A phenylalanine sits next to a proline in a loop of the target, its aromatic ring available to an approaching helix. The target is a ketopantoate reductase C-terminal domain-containing protein from Actinomycetes, and the binder is an 81-residue minibinder.

Target sequence: MWHKWVFISAATVITCLAQATVGEVAGVPGGREFAAAVLKEPAAVSGAAGHPLSEAAHAGLLATLSQQGSPFAPSMYRDVAQGRPTEVDHVLASLAAQGRRYGLTTELLDAAVVRLRLHDRHVLAARDQH

Starting binder sequence: SDEEERERYRRIVKAMVKKNLADIIRKAKNEPDFLEVLDILIEELVLFYKNEITDDDEDELSDEDEELADEIFDELMEYYQ

Predicted structure:
Amino acid sequence: MWHKWVFISAATVITCLAQATVGEVAGVPGGREFAAAVLKEPAAVSGAAGHPLSEAAHAGLLATLSQQGSPFAPSMYRDVAQGRPTEVDHVLASLAAQGRRYGLTTELLDAAVVRLRLHDRHVLAARDQH
Amino acid sequence: SDEEERERYRRIVKAMVKKNLADIIRKAKNEPDFLEVLDILIEELVLFYKNEITDDDEDELSDEDEELADEIFDELMEYYQ
Repeated sequence: MWHKWVFISAATVITCLAQATVGEVAGVPGGREFAAAVLKEPAAVSGAAGHPLSEAAHAGLLATLSQQGSPFAPSMYRDVAQGRPTEVDHVLASLAAQGRRYGLTTELLDAAVVRLRLHDRHVLAARDQH
Repeated sequence: SDEEERERYRRIVKAMVKKNLADIIRKAKNEPDFLEVLDILIEELVLFYKNEITDDDEDELSDEDEELADEIFDELMEYYQ
């Protein structure tokens, strides 16, 4: 459960901030370093919550999230691309809040939360008539 | 036929997921949390490729796709010996 949350959160931050698939991000200079930096945040929160990743497990997640040519993107990336509201508060904001309780830095996660909340606000405002 | 098309989809999804994970599994260790992560990755990749092929937004694997994920896991684990 925690490790799935780590993977999905990292994948979501990477693809939604970059507006690109995992493989597209990995293909630009600095993209793999960005993916590694993003993964550290939810991984650290998971560790603080009592569910640390071994080196092998962390490497497996990172290899998947930084694989050149991968078309992978999580469902929230598709939600954004199709102009639908997201589950950002349930998935990302709740994880970031736990990180803050442990005194951890989650700057990239926080940036993605702001970006996706703004997306949701725009989508919902477009449906309302004043 | 529908049966031929379904078998083709399963074969394609299996090949793509195994390709994505090939390098990871070569460096794999028999640690419990690595096996958990491998299972998570297989399931998420199966779901992703199924949704891409069918142009669908399913959030959960069907029983049939869970069987496919289990097959992929077993085949990758045979590589360890």

That phenylalanine is the target's Phe72. Nearby helices contribute Phe7, Ala57, Leu61 and Thr64, along with the basic residues Lys4 and Arg78. The binder meets this surface mainly with its second helix, helped by its first helix and an acidic loop. Every structure and outcome here comes from computed predictions of the interface, and no affinity has been measured. Each variant is compared with the baseline, the best design so far, and all substitutions are in the binder.

How would V37F change the interaction with the target?

Result: It is predicted to weaken it greatly. The binder's Val37, in the second helix, rests against the target's Ala57 and Leu61. With phenylalanine there, no reliable bound arrangement emerges. The ring is probably too large for a space that suits a compact, branched side chain.

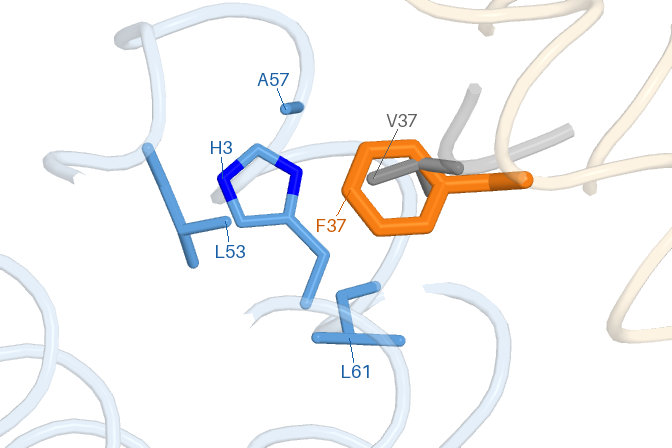
V37F is shown near the target's His3, Leu53, Ala57 and Leu61, with the old side chain gray, the new one orange and target residues blue. These views use one predicted model apiece and draw its polar contacts as dashes; the description keeps to bonds found in a majority of the models.

Can you tell me whether the E31S variant loses or gains affinity relative to the baseline?

Result: It loses predicted affinity. The binder's Glu31, at the start of the second helix, hydrogen-bonds to the target's Ser54, and serine does too. The binder's Ile40 even gains a contact with the target's Phe7, so the contacts do not explain the loss.

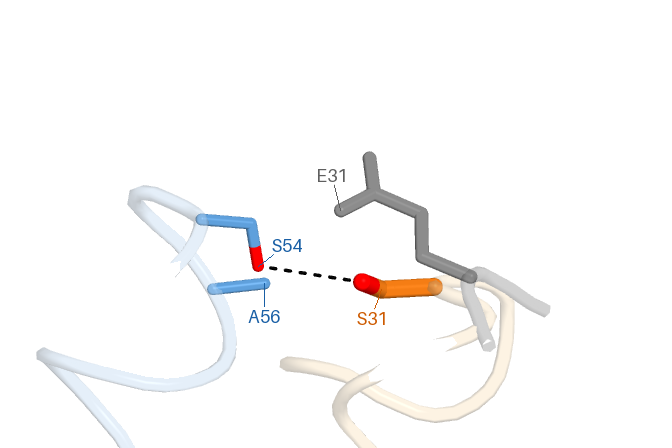
E31S is shown with the target's Ser54 and Ala56.

Do E44L and N51W together hurt or help binding?

Result: They hurt predicted binding badly. The binder's Glu44 forms a salt bridge with the target's Lys4 and lies against Phe7 and Ile8, while the binder's Asn51 only grazes the target's Arg78. The variant cannot be placed with confidence. Leucine cannot pair with a charge, and tryptophan adds considerable bulk, so either could be responsible.

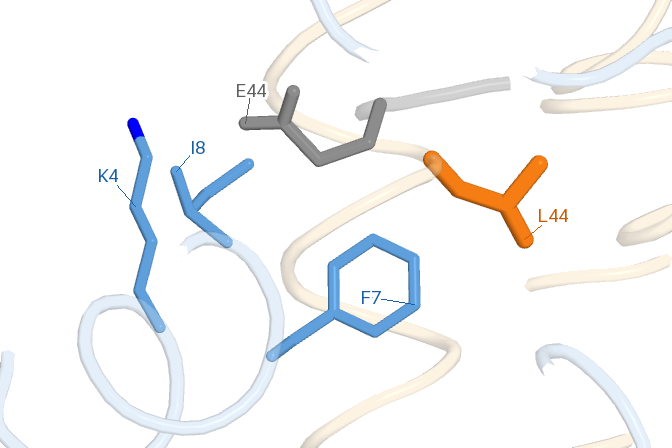
E44L is shown near the target's Lys4, Phe7 and Ile8, with the variant laid onto the baseline's pose.

What does combining V37F with I40T do to affinity?

Result: It sharply lowers predicted affinity. The binder's Ile40 lies against the target's His3 and Lys4, about a helical turn from where Val37 meets Ala57 and Leu61. The smaller, more polar threonine does not rescue the phenylalanine, and the binding mode is again uncertain. Since V37F alone is so damaging, we learn little about I40T itself.

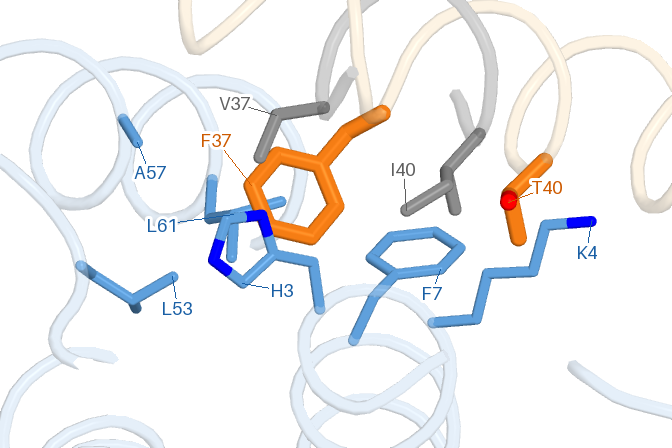
V37F and I40T are shown with the target's His3, Lys4, Phe7, Ala57 and Leu61.

Does binding rise after L21K and F48W?

Result: No, it is predicted to fall steeply. The binder's Leu21, in the first helix, only brushes the target's Thr64, whereas its Phe48 sits against the target's Pro71 and Phe72. No dependable complex is modelled for the variant. Tryptophan may crowd that loop, or lysine may disturb the binder's own hydrophobic packing.

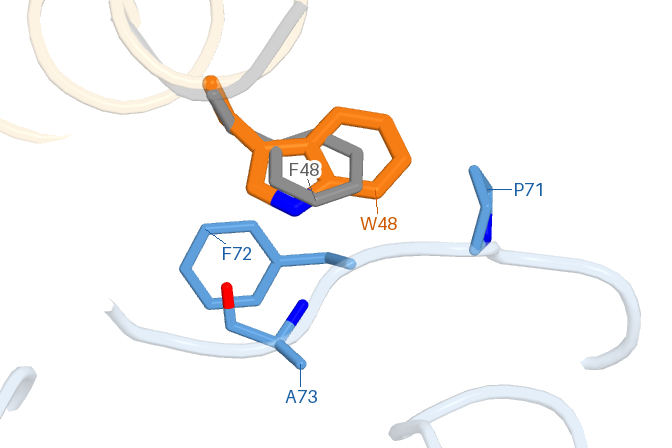
F48W is shown beside the target's Pro71, Phe72 and Ala73, with the variant laid onto the baseline's pose.

True or false: the variant with L41E and E52K binds about as well as the baseline?

Result: False; it is predicted to bind much worse. The binder's Leu41 nestles among the target's Phe7, Leu61 and Thr64, and its Glu52 forms a salt bridge with the target's Arg78. The variant finds no convincing placement. One substitution would bury a charge in a largely nonpolar patch and the other would set lysine against arginine, though their effects cannot be separated here.

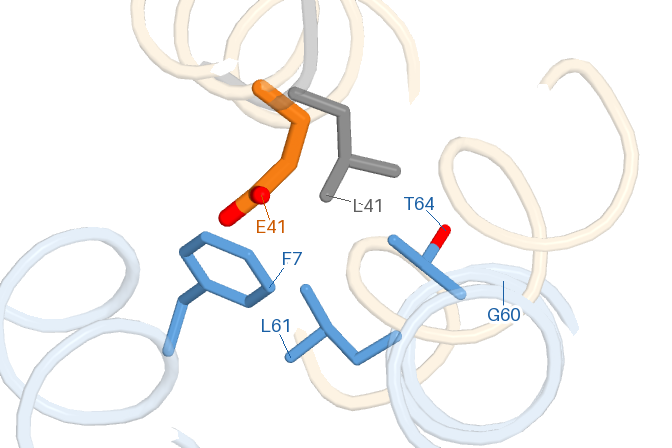
L41E is shown among the target's Phe7, Gly60, Leu61 and Thr64, with the variant laid onto the baseline's pose.

How would F48I change the interaction?

Result: It would weaken the predicted interaction greatly. Isoleucine replaces the binder's ring against the target's Pro71 and Phe72, and confidence in the complex collapses. Hydrophobicity alone is apparently not enough. Flat aromatic faces pack well against proline and other rings, and this result, taken with the tryptophan variant, suggests a preference for phenylalanine's size and shape.

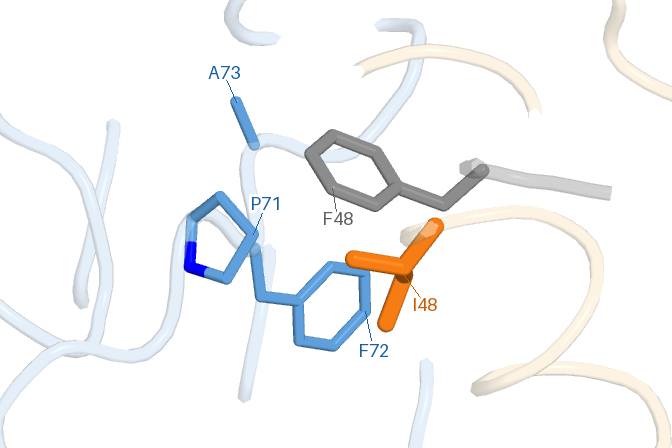
F48I is shown with the target's Pro71, Phe72 and Ala73.

Would you say the variant with L41M and N51D loses or gains affinity?

Result: It loses a great deal of predicted affinity. The binder's Met41 keeps leucine's contacts with the target's Leu61 and Thr64 but trades Phe7 for Gly60. The binder's Asp51 makes a salt bridge with the target's Arg78, which asparagine hardly reached, and its Phe34 gains contact with Gly60.

Meanwhile, the binder's Asn20, Asp33 and Glu36 lose hydrogen bonds to the target's Gln67, Ser54 backbone and His3, respectively. These scattered losses may outweigh the new salt bridge, but neither substitution can be singled out.

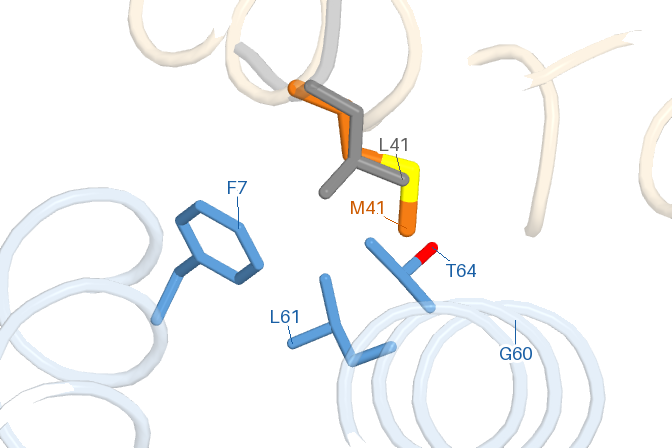
L41M is shown with the target's Phe7, Gly60, Leu61 and Thr64.

Do K19Y and E36K hurt or help binding?

Result: They hurt it severely in the prediction. The binder's Lys19 scarcely meets the target's Gln67, while its Glu36 lies against the target's His3 and hydrogen-bonds to it. The variant has no trustworthy bound structure. Reversing the charge near His3 is a plausible cause, although the tyrosine may contribute.

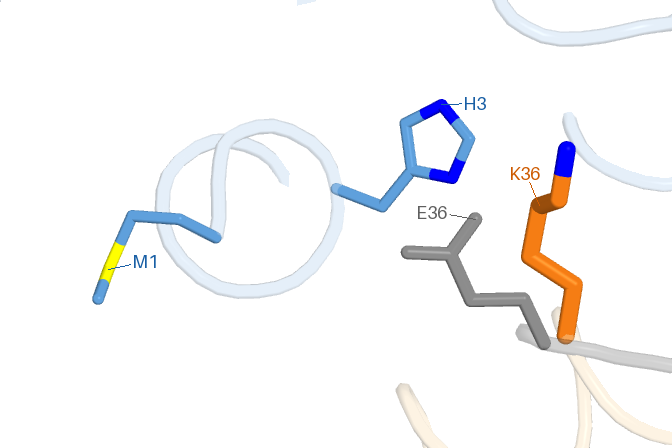
E36K is shown near the target's Met1 and His3.

What do D39P and I53L do to affinity?

Result: They raise predicted affinity, and this variant becomes the baseline. Both positions lie in the binder's second helix, and neither makes steady contact with the target before or after. Elsewhere, the binder's Phe34 gains contact with the target's Gly60, and its Asp33 loses its hydrogen bonds to the target's Ser54.

The contacts give no clear explanation. Proline usually strains or bends a helix, so a small adjustment of the binder's shape is possible, but the gain belongs to the pair.

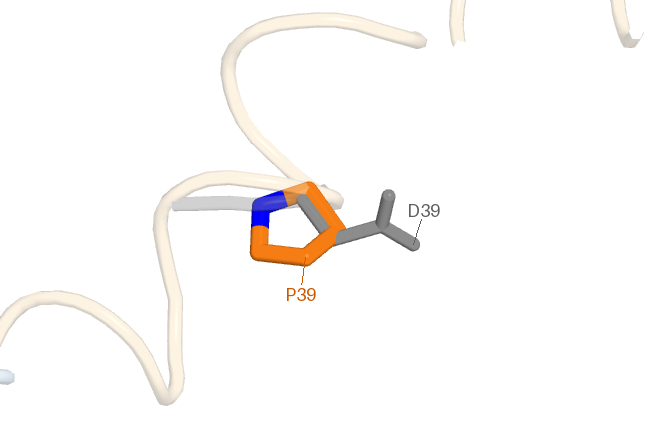
D39P is shown with no target residue close enough to be drawn.

On this baseline, does binding rise after V37P?

Result: No, predicted binding falls a long way. The binder's Pro37 still meets the target's Ala57, but touches Gly60 in place of Leu61. The binder shifts, with its Asp33 losing contact with the target's Ser54 and its Phe34 with Gly60. Proline may distort the helix here, and together with V37F this suggests that the spot needs a close fit.

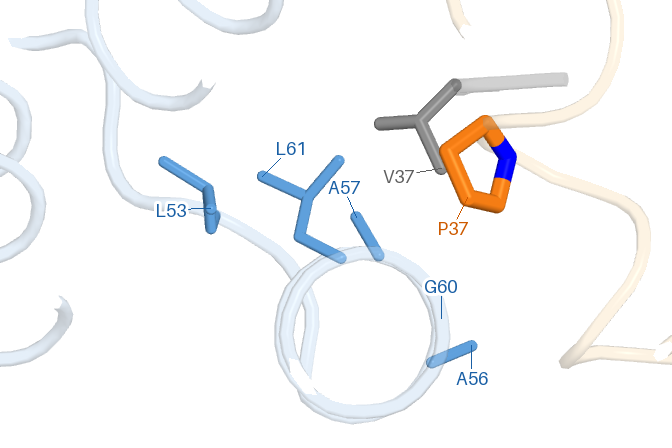
V37P is shown with the target's Ala56, Ala57, Gly60 and Leu61.

True or false: the E44Y variant and the baseline bind about equally?

Result: False; the variant is predicted to bind far worse. In this baseline, the binder's Glu44 pairs with the target's Lys4 and lies against Phe7, Ile8 and Phe72. Tyrosine might seem suited to such neighbors, yet no credible complex emerges. Like leucine earlier, it removes the negative charge, which suggests that the salt bridge matters, though bulk may also count.

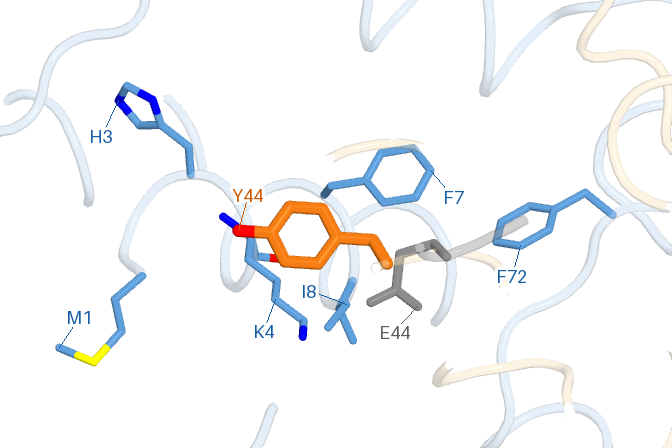
E44Y is shown near the target's Lys4, Phe7, Ile8 and Phe72, with the variant laid onto the baseline's pose.

How would N20Y with Y49V change the interaction?

Result: The pair is expected to weaken it greatly. The binder's Asn20, in the first helix, has a backbone hydrogen bond with the target's Gln67, and its Tyr49 leans on the target's Pro71. The variant's position on the target is uncertain. Tyrosine could crowd the loop around Gln67, while valine may be too short to reach the proline.

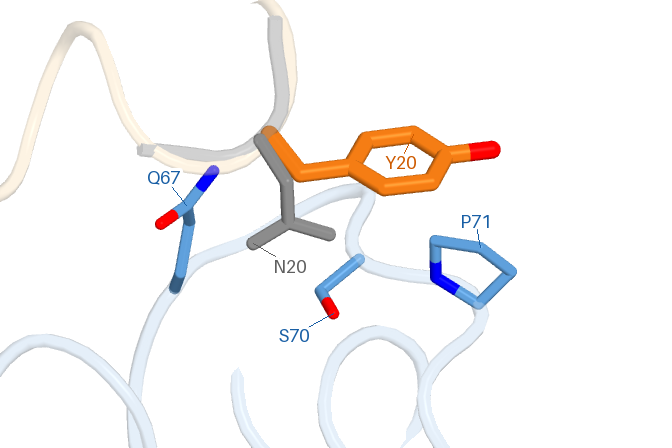
N20Y is shown with the target's Gln67, Ser70 and Pro71.

Can you tell me whether the variant with E36R and V37F loses or gains affinity?

Result: It suffers a large predicted loss. The binder's Glu36 now hydrogen-bonds to the target's His3 and Ser54 and lies against His3 and Ala57, while its Val37 still meets Ala57 and Leu61. As in the other variants carrying Phe37, no reliable complex forms. The ring could account for this by itself, leaving arginine's effect unknown.

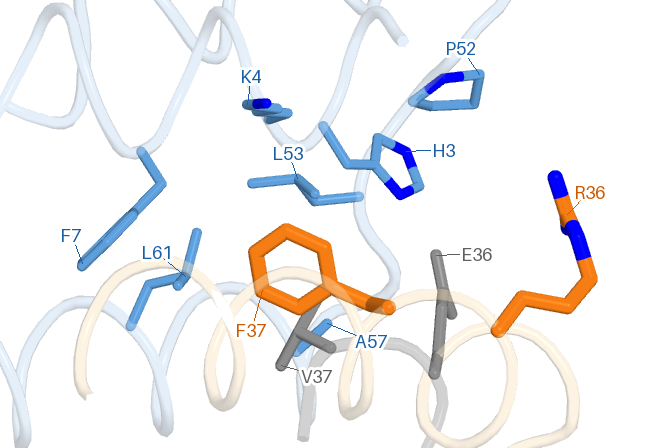
E36R and V37F are shown with the target's His3, Lys4, Leu53, Ala57 and Leu61.

Does E31M hurt or help binding?

Result: It helps predicted binding, and the substitution is carried into the baseline. By now the binder's Glu31 only skims the target's Ala56, and methionine makes no steady target contact. Farther away, the binder's Asn20 gains a hydrogen bond to the target's Ser70. The benefit is probably indirect. Simply removing the charge is an incomplete explanation, since serine did worse on the starting design.

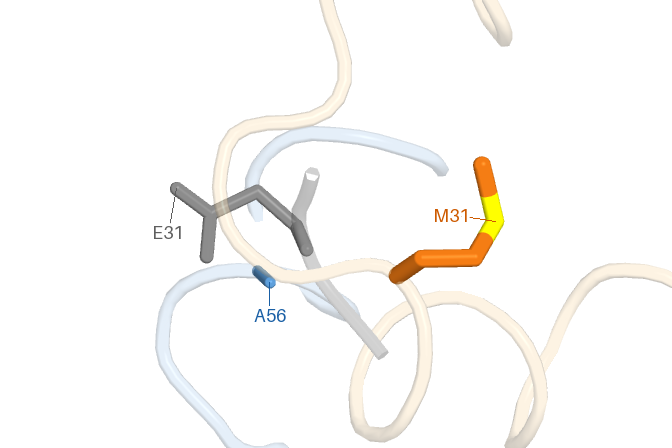
E31M is shown near the target's Ala56.

What do M31D and T54I do to affinity?

Result: They lower predicted affinity markedly. The binder's Asp31 comes just within reach of the target's Ala56, while the binder's position 54 has no steady target contact as threonine or isoleucine. The binder's Asp57 also ends up near the target's Asp79. That repulsion may contribute, as may giving up the methionine, but the two substitutions are not tested apart.

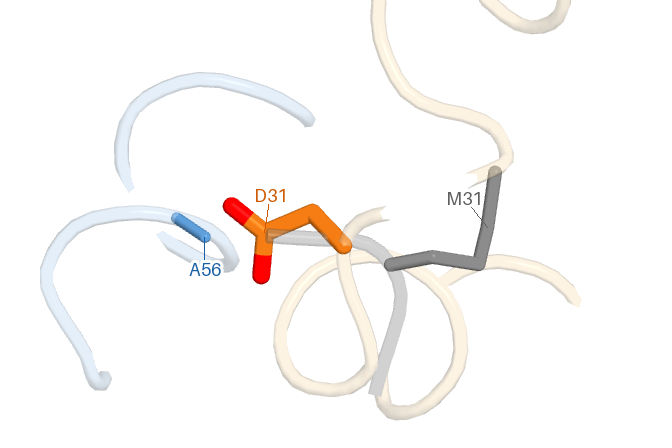
M31D is shown near the target's Ala56.

The best design overall carries E31M, D39P and I53L. It is predicted to bind better than the starting design, with a confidently modelled interface.

Final binder sequence: SDEEERERYRRIVKAMVKKNLADIIRKAKNMPDFLEVLPILIEELVLFYKNELTDDDEDELSDEDEELADEIFDELMEYYQ

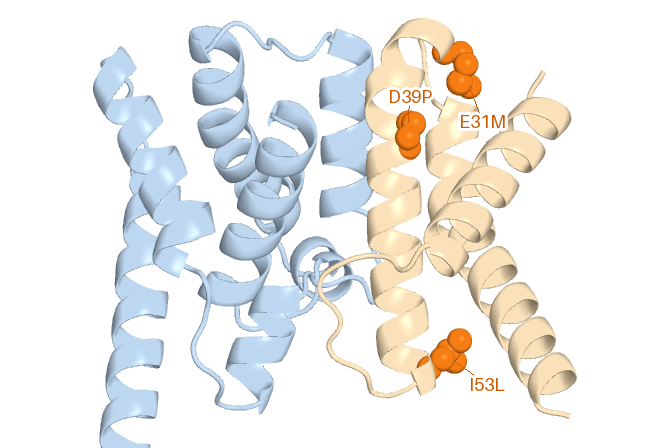
The final complex is shown with the target pale blue, the binder pale orange and the side chains that differ from the start as orange spheres.

What, then, does this target want from a binder? The predictions favor a closely fitted face on the second helix. The clearest preferences come from single substitutions: a compact valine at binder position 37 against the target's Ala57 and Leu61, glutamate at 44 beside Lys4, and phenylalanine at 48 against Pro71 and Phe72. The binder's Ile24, Ile40, Leu41, Leu45 and Tyr49 complete the hydrophobic surface, though none is tested alone.

Around that surface, the favored model keeps polar partners. The binder's Asn20 hydrogen-bonds to the target's Gln67 and Ser70, its Glu52, Asp55 and Asp57 pair with the target's Arg78, and Asp57 also reaches Arg84.

The predictions disfavor phenylalanine or proline at binder position 37, tyrosine at 44 and isoleucine at 48. Paired substitutions argue less firmly against a charge at 41 and positive charges at 36 or 52. The predicted gains come from positions without steady target contact in the final design, so the favored course is to preserve the fitted face and explore the residues around it.